Researcher: This site asks a binder to cover exposed methionine and proline side chains while also satisfying the acidic and basic groups around them, which are costly to take out of water. It lies on a largely helical face of a four helix bundle protein from Lachnospiraceae, and the binder is a nanobody.

The target is: MVYPEGKRTEVKGAEPMNQELEMQAMDFAIHVAELVKYLREEGGNFPLCDRLLTAATGLGCDCRAWSREGSGRVLGRALLLTEEIDYVLEIALRAGYLNDKQSRPIREDCKRLRRQLETCAREIRE

The starting nanobody is: DVQLQESGGGLVQAGGSLRLSCAASGSTDDIYTMGWWRQAPGKEREFVARINRYGYITLADSVKGRFTISIDSAENTLALQMNRLKPEDTAVYYCFAYEDEFYWGQGTQVTVSS

Here is the predicted structure of the unmutated complex.
């Protein structure tokens, strides 16, 4: 899906969603960092740890930029990063670096962030 | 759907304390975040505090050290303990819950007199 490049319209009712997105993305990035620590030290040194952490921090930065500046370009990038994060987590699961109990909560959080970002993208198009 | 009911607002002297509660009912299993926003007369609404399902807390700078947020997961009840209240804290306080969209309470008035 191609996302709009426009700027967010200043709407007072939308500010809670943007701030919540930024805060949830920070919480998510922290959770990924903790998981990467596990994967490096206890989980067999998963070879895609750097990629996972880079994608999660990039997502957090994009959500922060969206919250503060309203650029639609960062929403498109953020959405692609949620897909990359979920893909890497699935590799970790299927390659045996994580079990289902370890991976499910963080993958569900990633999907919820994606849905929040999709909601923000719809508001630009309106 | 999630329904939210605030309680605990009222009138208090500066320096005093109040405890707000927000009971969540309905389809609550997927709530990620609960929290509070407030709106003083003639002002834009303002973020106060939030807590996510992992216990990660965010407080607005203006309330750090004075307000504490907690959740009783057995009761699906969010609490905001407000200490050392100032006249600037006077506002309608709105509870929220977020999963895929925001759900808002009706608001509870907090008035802090000098």
């Amino acid at each position: 899906m191609v996302y709009p490049e426009g700027k967010r319209t200043e709407v007072k009712g939308a500010e809670p969603m943007n701030q919540e997105l930024e805060m949830q993305a920070m919480d998510f990035a922290i959770h990924v960092a903790e998981l990467v620590k596990y994967l490096r030290e206890e989980g067999g040194n998963f070879p895609l740890c750097d990629r996972l952490l880079t994608a999660a921090t990039g997502l957090g930065c994009d959500c922060r930029a969206w919250s503060r500046e309203g650029s639609g370009r960062v929403l498109g990038r953020a959405l692609l990063l949620t897909e990359e994060i979920d893909y890497v987590l699935e590799i970790a699961l299927r390659a045996g670096y994580l079990n289902d109990k370890q991976s499910r909560p963080i993958r569900e959080d990633c999907k919820r962030l994606r849905r929040q970002l999709e909601t923000c993208a719809r508001e630009i198009r309106e | 759907d999630v329904q939210l009911q605030e309680s605990g607002g009222g009138l208090v002297q500066a320096g005093g304390s109040l405890r707000l509660s927000c009971a969540a009912s309905g389809s609550t299993d997927d709530i990620y975040t609960m929290g509070w926003w407030r709106q003083a007369p003639g002002k834009e609404r303002e973020f106060v505090a939030r807590i996510n399902r992992y216990g990660y807390i965010t407080l607005a700078d203006s309330v750090k050290g004075r307000f504490t947020i907690s959740i009783d997961s057995a009761e699906n009840t969010l609490a905001l303990q407000m200490n050392r209240l100032k006249p600037e804290d006077t506002a309608v306080y709105y509870c929220f819950a977020y999963e895929d969209e925001f759900y808002w309470g009706q608001g509870t008035q907090v008035t802090v007199s000098s």

Modeller: Every effect on binding here is a computed judgment, drawn from how a prediction model rates the interface, so neither structures nor outcomes are measured. Numbering runs sequentially along each chain, not by an antibody scheme. Each trial is built on and compared with the best design so far, called the reference.

Researcher: What does the mutation T33S, in the binder's CDR1, do?

Modeller: Computed binding goes up, and T33S enters the reference. Threonine both hydrogen bonds to target E20 and rests against it, whereas serine keeps just the bond. Elsewhere, binder Y32 gains a hydrogen bond to target D27, and binder Y98 meets target M17. The hydroxyl seems to be the useful part, and dropping the methyl may let the neighbours settle.

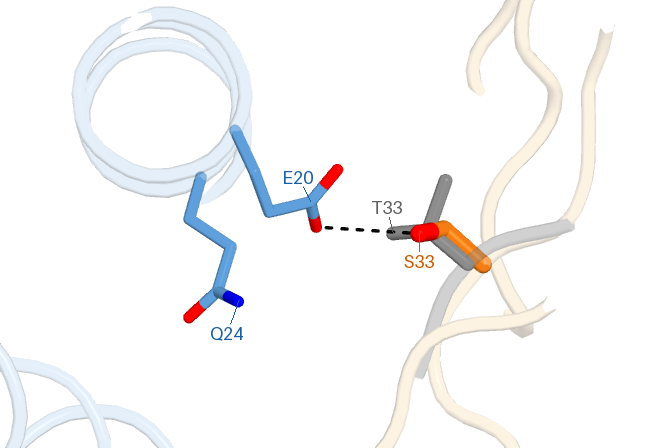
T33S near target E20 and Q24, with the old side chain gray, the new one orange and target residues blue. In every panel, a dashed line is a polar contact in that particular model; the description keeps to bonds found in a majority of the models.

Researcher: How about R53F+Y98E, in CDR2 and CDR3?

Modeller: The pair is predicted to bind more weakly, so the reference stands. The nanobody docks differently. Its R53 sat near target R112, while F53 lies against target K101 and Q102. Its Y98 touched target M17 and E20 and hydrogen bonded to Q116, while E98 bonds to target H31 instead. A carboxylate may be unwelcome beside E20, but this trial cannot separate the two mutations.

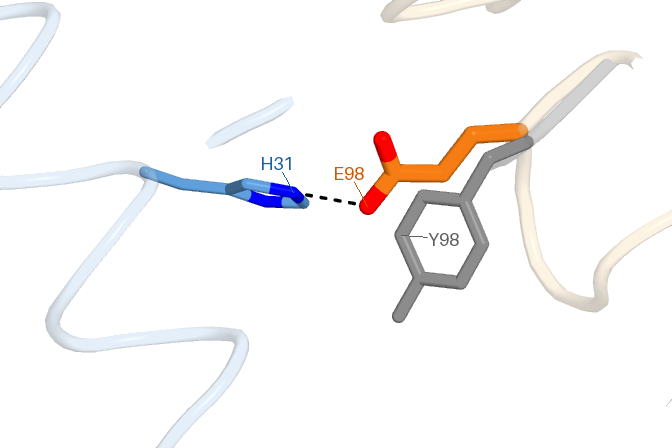
Y98E and target H31, with the old binder laid onto the new pose.

Researcher: And Y32R in CDR1?

Modeller: Computed binding goes down. Tyrosine lies against target Q24 and hydrogen bonds to D27. Arginine trades these for a salt bridge with target D109, which also brings it up against the positive R112. Binder Y54 and Y56 lose packing with target D109 and D27 respectively. The new ion pair apparently cannot pay for those losses and the like charge next door.

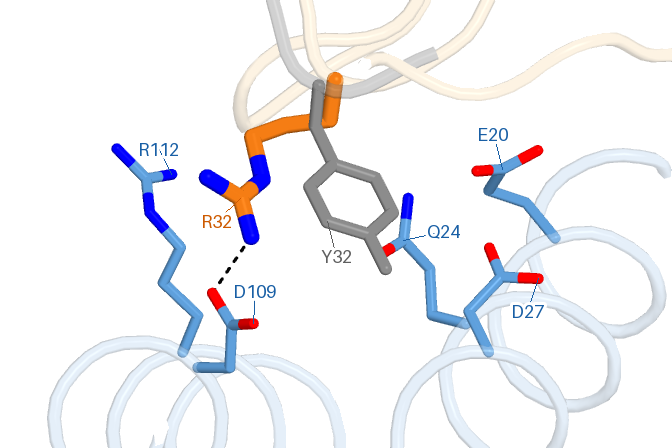
Y32R with target E20, Q24, D27, D109 and R112.

Researcher: What happens with R53Q in CDR2?

Modeller: Predicted binding is essentially unchanged, and the reference keeps R53. The arginine sits near target R112, a possible repulsion. Glutamine removes the charge but only grazes target D109. That suggests the repulsion costs little, perhaps because water screens it.

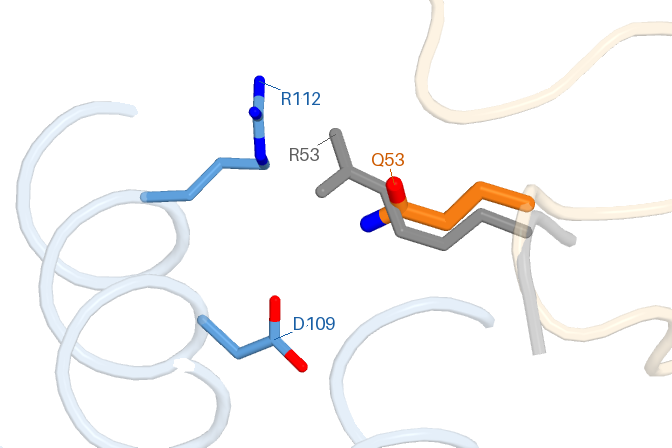
R53Q beside target D109 and R112.

Researcher: What about its neighbour, with Y54L?

Modeller: This is expected to be a weaker binder. Tyrosine spans target H31 and D109, hydrogen bonding to the latter. Leucine is shorter, has no polar group and touches only H31. Binder R53 picks up a salt bridge with D109, but that does not seem to replace what the tyrosine supplies.

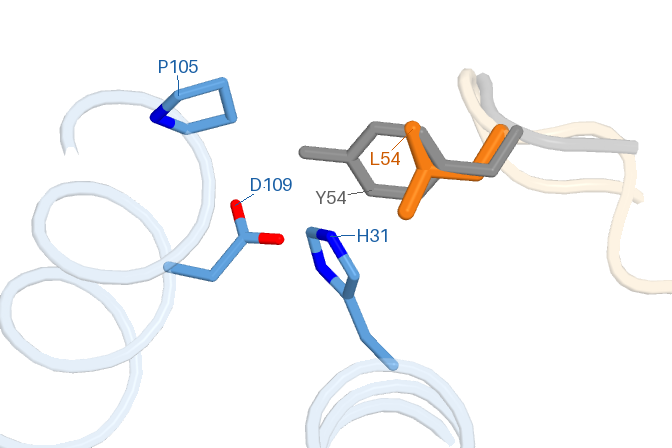
Y54L with target H31, P105 and D109.

Researcher: How does S33T+R53F, across CDR1 and CDR2, fare?

Modeller: It is predicted to bind far more weakly. In the reference, S33 bonds to target E20 and R53 lies near target R112. The variant cannot be placed reliably, so there are no new contacts to interpret. Threonine reverses an earlier gain, but R53F is not tested alone, and its share of this large drop is unknown.

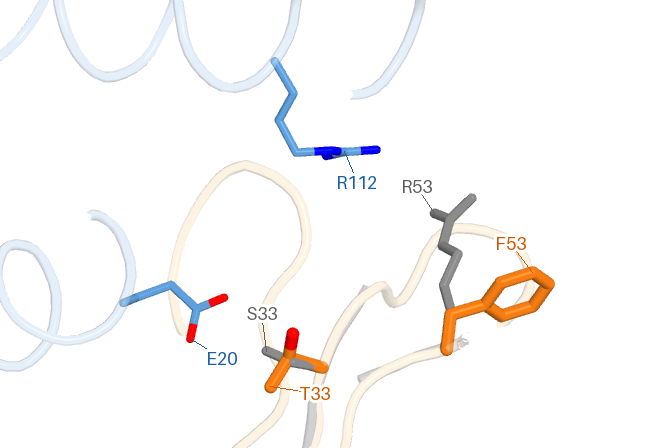
S33T+R53F with target E20 and R112, the variant laid onto the earlier design's pose.

Researcher: And R53H by itself?

Modeller: Computed binding stays about level, so R53 remains. Histidine gives up the like-charge approach to target R112 and makes only glancing contact with D109. Together with glutamine, it suggests that this position contributes little, at least among these polar side chains.

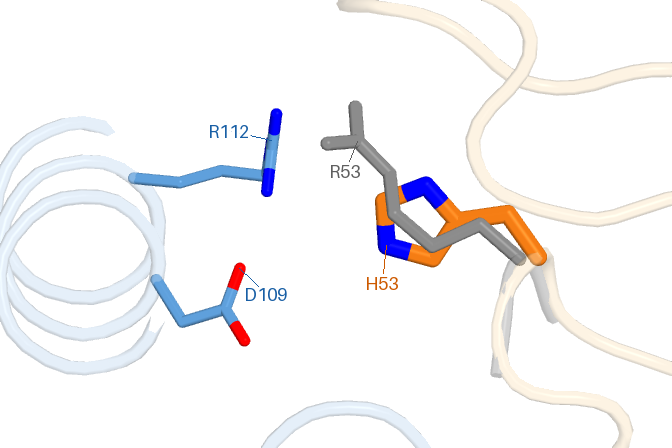
R53H beside target D109 and R112.

Researcher: What does Y54R do in the same loop?

Modeller: It is predicted to bind about as tightly as the reference, which keeps Y54. Like tyrosine, arginine touches target H31 and D109, now with a salt bridge to D109. It also reaches target P105 and hydrogen bonds to its backbone, while binder Y32 loses its bond to target D27. A long hydrogen bond donor can apparently stand in for tyrosine, with gains and losses roughly cancelling.

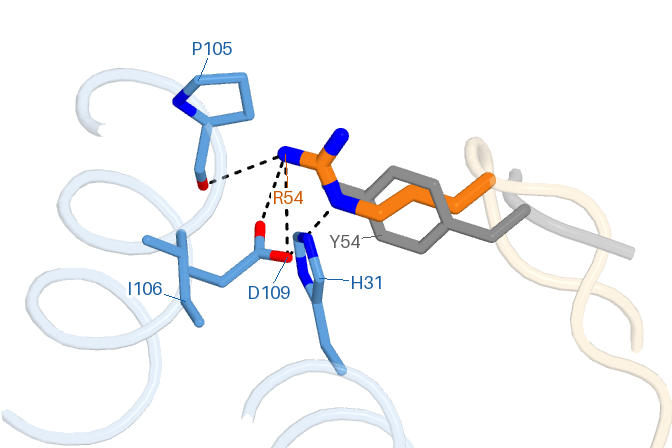
Y54R among target H31, P105, I106 and D109.

Researcher: What about D100K in CDR3?

Modeller: The mutation is predicted to destabilize the complex. Aspartate forms salt bridges with target R112 and R115, whereas lysine loses them and merely brushes target M17. The likely reason is charge: this basic patch suits an acid and would repel an amine.

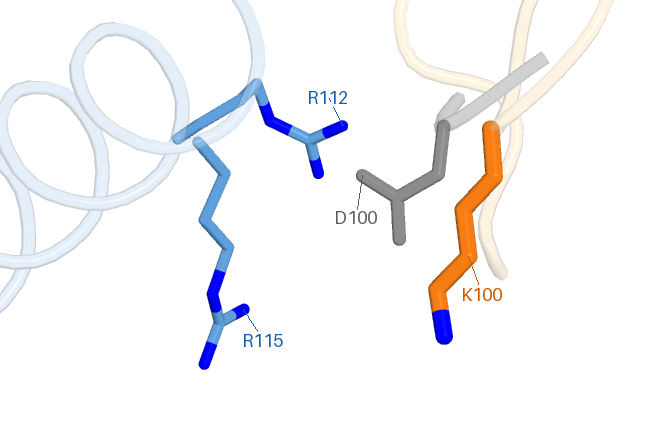
D100K with target R112 and R115.

Researcher: And R50N in CDR2?

Modeller: Computed binding falls sharply. R50 lies along target E20 and M23 and forms salt bridges with E20 and D27. Arginine suits that mixed surface, offering a hydrocarbon stem for packing and a charged tip for the acids. Asparagine has neither the reach nor the charge, which probably explains the loss, although the variant has no dependable pose to inspect.

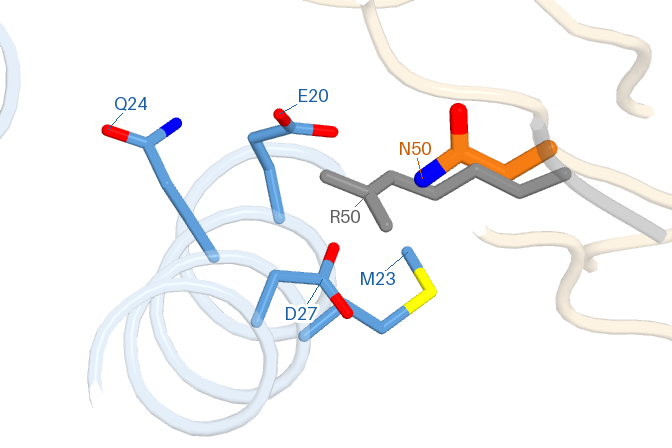
R50N with target E20, M23, Q24 and D27.

Researcher: What comes of T58N, further along CDR2?

Modeller: It is predicted to stabilize the complex, and joins T33S in the reference. Threonine and asparagine both rest against target M23, and the added contact is between binder framework F47 and target Q19. A small shift in seating may be responsible, but the contacts of N58 itself do not explain the gain.

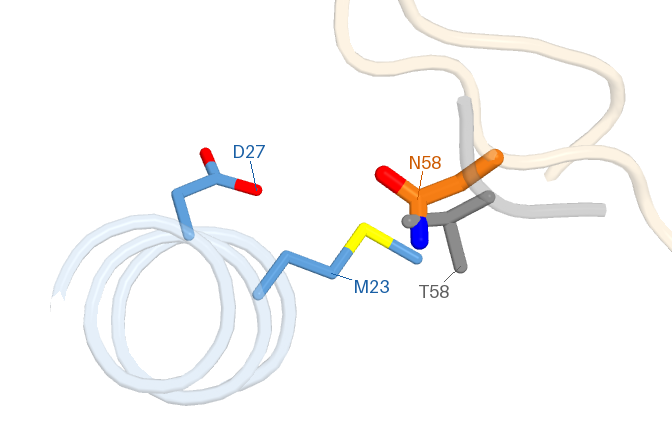
T58N near target M23 and D27.

Researcher: How does Y32R behave on this reference?

Modeller: It is again predicted to bind more weakly. Tyrosine here touches target Q24 and R112 and bonds to D27. Arginine once more pairs with target D109 while crowding R112. Binder N52 gains contact with target D27, but binder Y54 loses both its hydrogen bond and its packing with D109. R32 may be taking a partner that Y54 already serves.

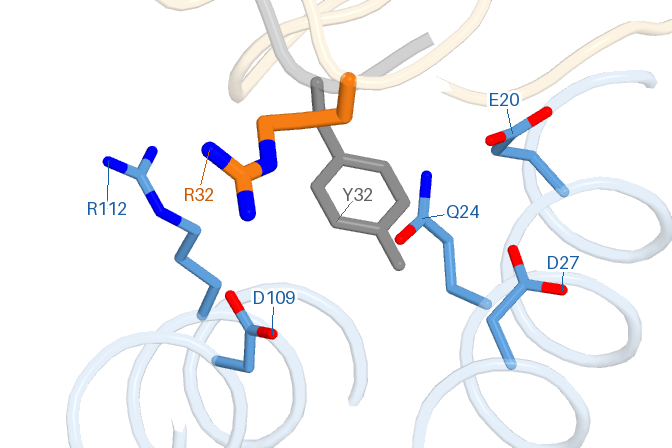
Y32R shown with target E20, Q24, D27, D109 and R112.

Researcher: What about F96Y+Y98L, both in CDR3?

Modeller: This is expected to be a stronger binder, and both mutations are carried forward. F96 scarcely reaches target E20, while Y96 presses against it and adds a hydrogen bond. L98 keeps contact with E20 but gives up the tyrosine's contacts with target M17 and Q116. The backbone of binder E99 now bonds to Q116, and binder D100 settles against target R115. The new hydroxyl is a plausible contributor, but neither mutation is isolated, so the credit belongs to the pair.

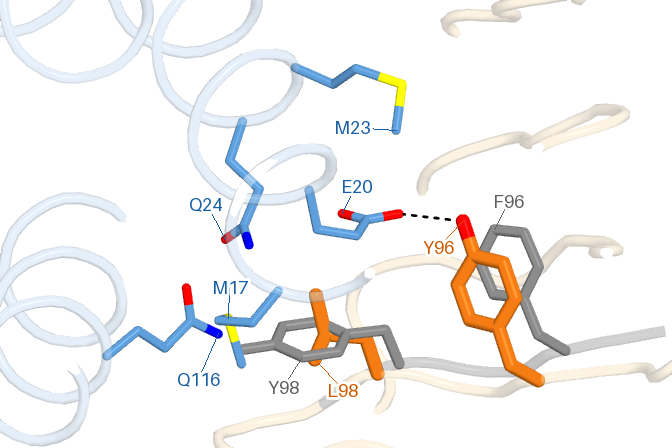
F96Y+Y98L with target M17, E20, M23, Q24 and Q116.

Researcher: And Y54H, back in CDR2?

Modeller: Computed binding drops. Histidine retains the hydrogen bond and contact with target D109 but loses H31. Binder D30, R53 and Y56 gain polar links to target R112, D109 and E34 respectively, yet binder R50 and Y96 lose packing against target E20, as does binder D100 against target R115. Taken with leucine and arginine, this suggests that position 54 needs to reach H31 and D109 at once.

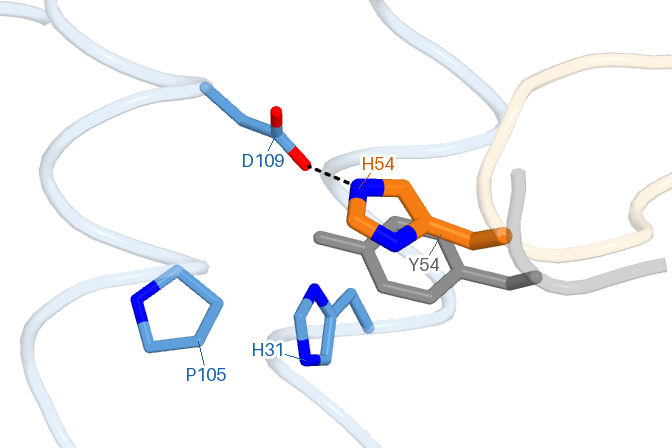
Y54H with target H31, P105 and D109.

Researcher: What is the result of S33Y+Y56F, in CDR1 and CDR2?

Modeller: The pair is predicted to destabilize the complex severely, and no trustworthy arrangement emerges. In the reference, S33 bonds to target E20, and Y56 lies over target D27 and I30. A bulky ring at 33 could crowd the groups around E20, but the missing hydroxyl at 56 cannot be ruled out as a cause.

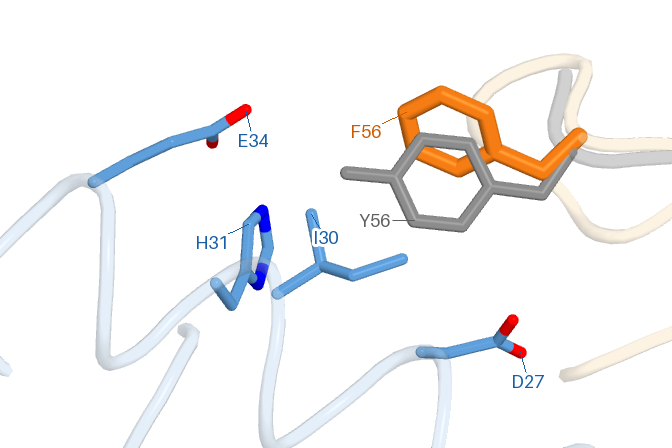
Y56F with target D27, I30, H31 and E34, the variant laid onto the earlier design's pose.

Researcher: How about N58S in CDR2?

Modeller: Serine is expected to make a weaker binder. It still touches target M23, and binder Y56 gains a hydrogen bond to target E34, but binder R50 and Y96 lose their close fit against target E20. Asparagine outranks both threonine and serine although each meets M23, so its advantage may lie in how it seats the rest of the interface.

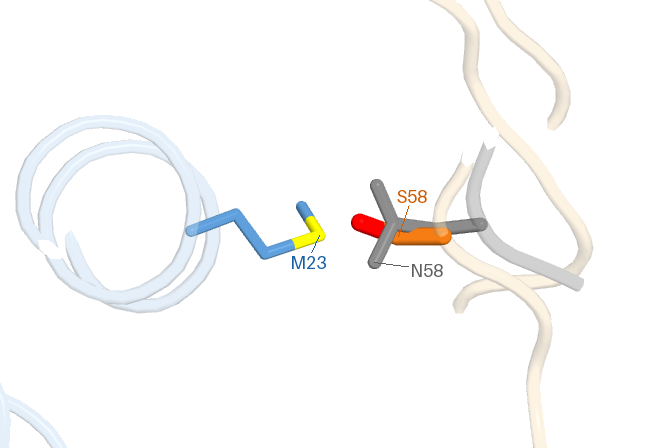
N58S beside target M23.

Researcher: And L98G in CDR3?

Modeller: Computed binding goes down, and L98 stays. Leucine leans on target E20, while glycine makes no lasting contact. Binder W37, Y96 and F102 lose packing with target A14, E20 and P16 respectively, although binder E99 and W104 gain contact with target R112 and P4. Removing the side chain probably leaves a gap and loosens the loop.

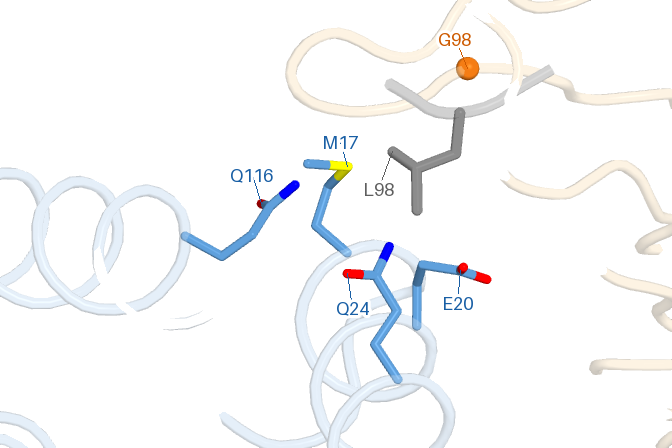
L98G with target M17, E20, Q24 and Q116.

Researcher: Which design comes out best overall?

Modeller: The one carrying T33S+T58N+F96Y+Y98L. It is predicted to bind far more tightly than the starting nanobody, and its interface is modelled with confidence.

Its sequence is: DVQLQESGGGLVQAGGSLRLSCAASGSTDDIYSMGWWRQAPGKEREFVARINRYGYINLADSVKGRFTISIDSAENTLALQMNRLKPEDTAVYYCYALEDEFYWGQGTQVTVSS

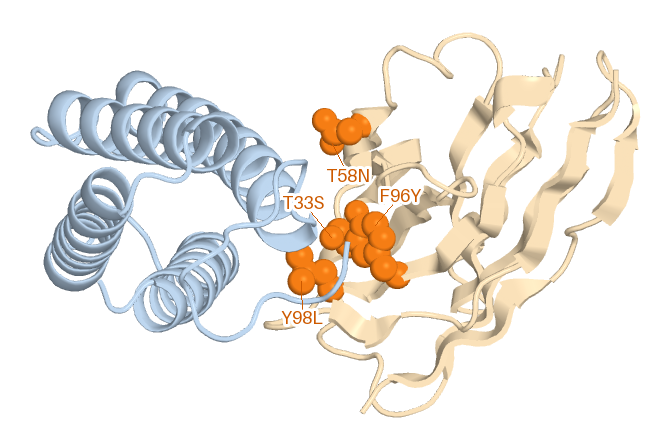
The whole final complex, with the target pale blue, the binder pale orange and side chains that differ from the start as orange spheres.

Researcher: So what does this target want from a binder?

Modeller: The predictions favor surrounding target E20 and D27 with hydrogen bond donors and close packing. On the binder, that means a long cation at 50, a small hydroxyl at 33, tyrosine at 32, and tyrosine at 96 paired with leucine at 98. They also favor tyrosine or arginine at 54 to span target H31 and D109, asparagine at 58 beside target M23, and an acid at 100 facing target R115. Binder W37, F47, F102 and W104 cover the stretch from target P16 to M23 with aromatic rings, though no trial tests them. Binder position 53 accepts arginine, glutamine or histidine about equally.

The predictions argue against a positive charge at binder 32 or 100, shorter side chains at 50 or 54, and glycine at 98. Bulky rings at 33 and 53 are suspect, though seen only in paired mutations. Avoid judging a mutation by an added salt bridge or hydrogen bond alone, since computed binding here often falls when it comes at the expense of existing contacts.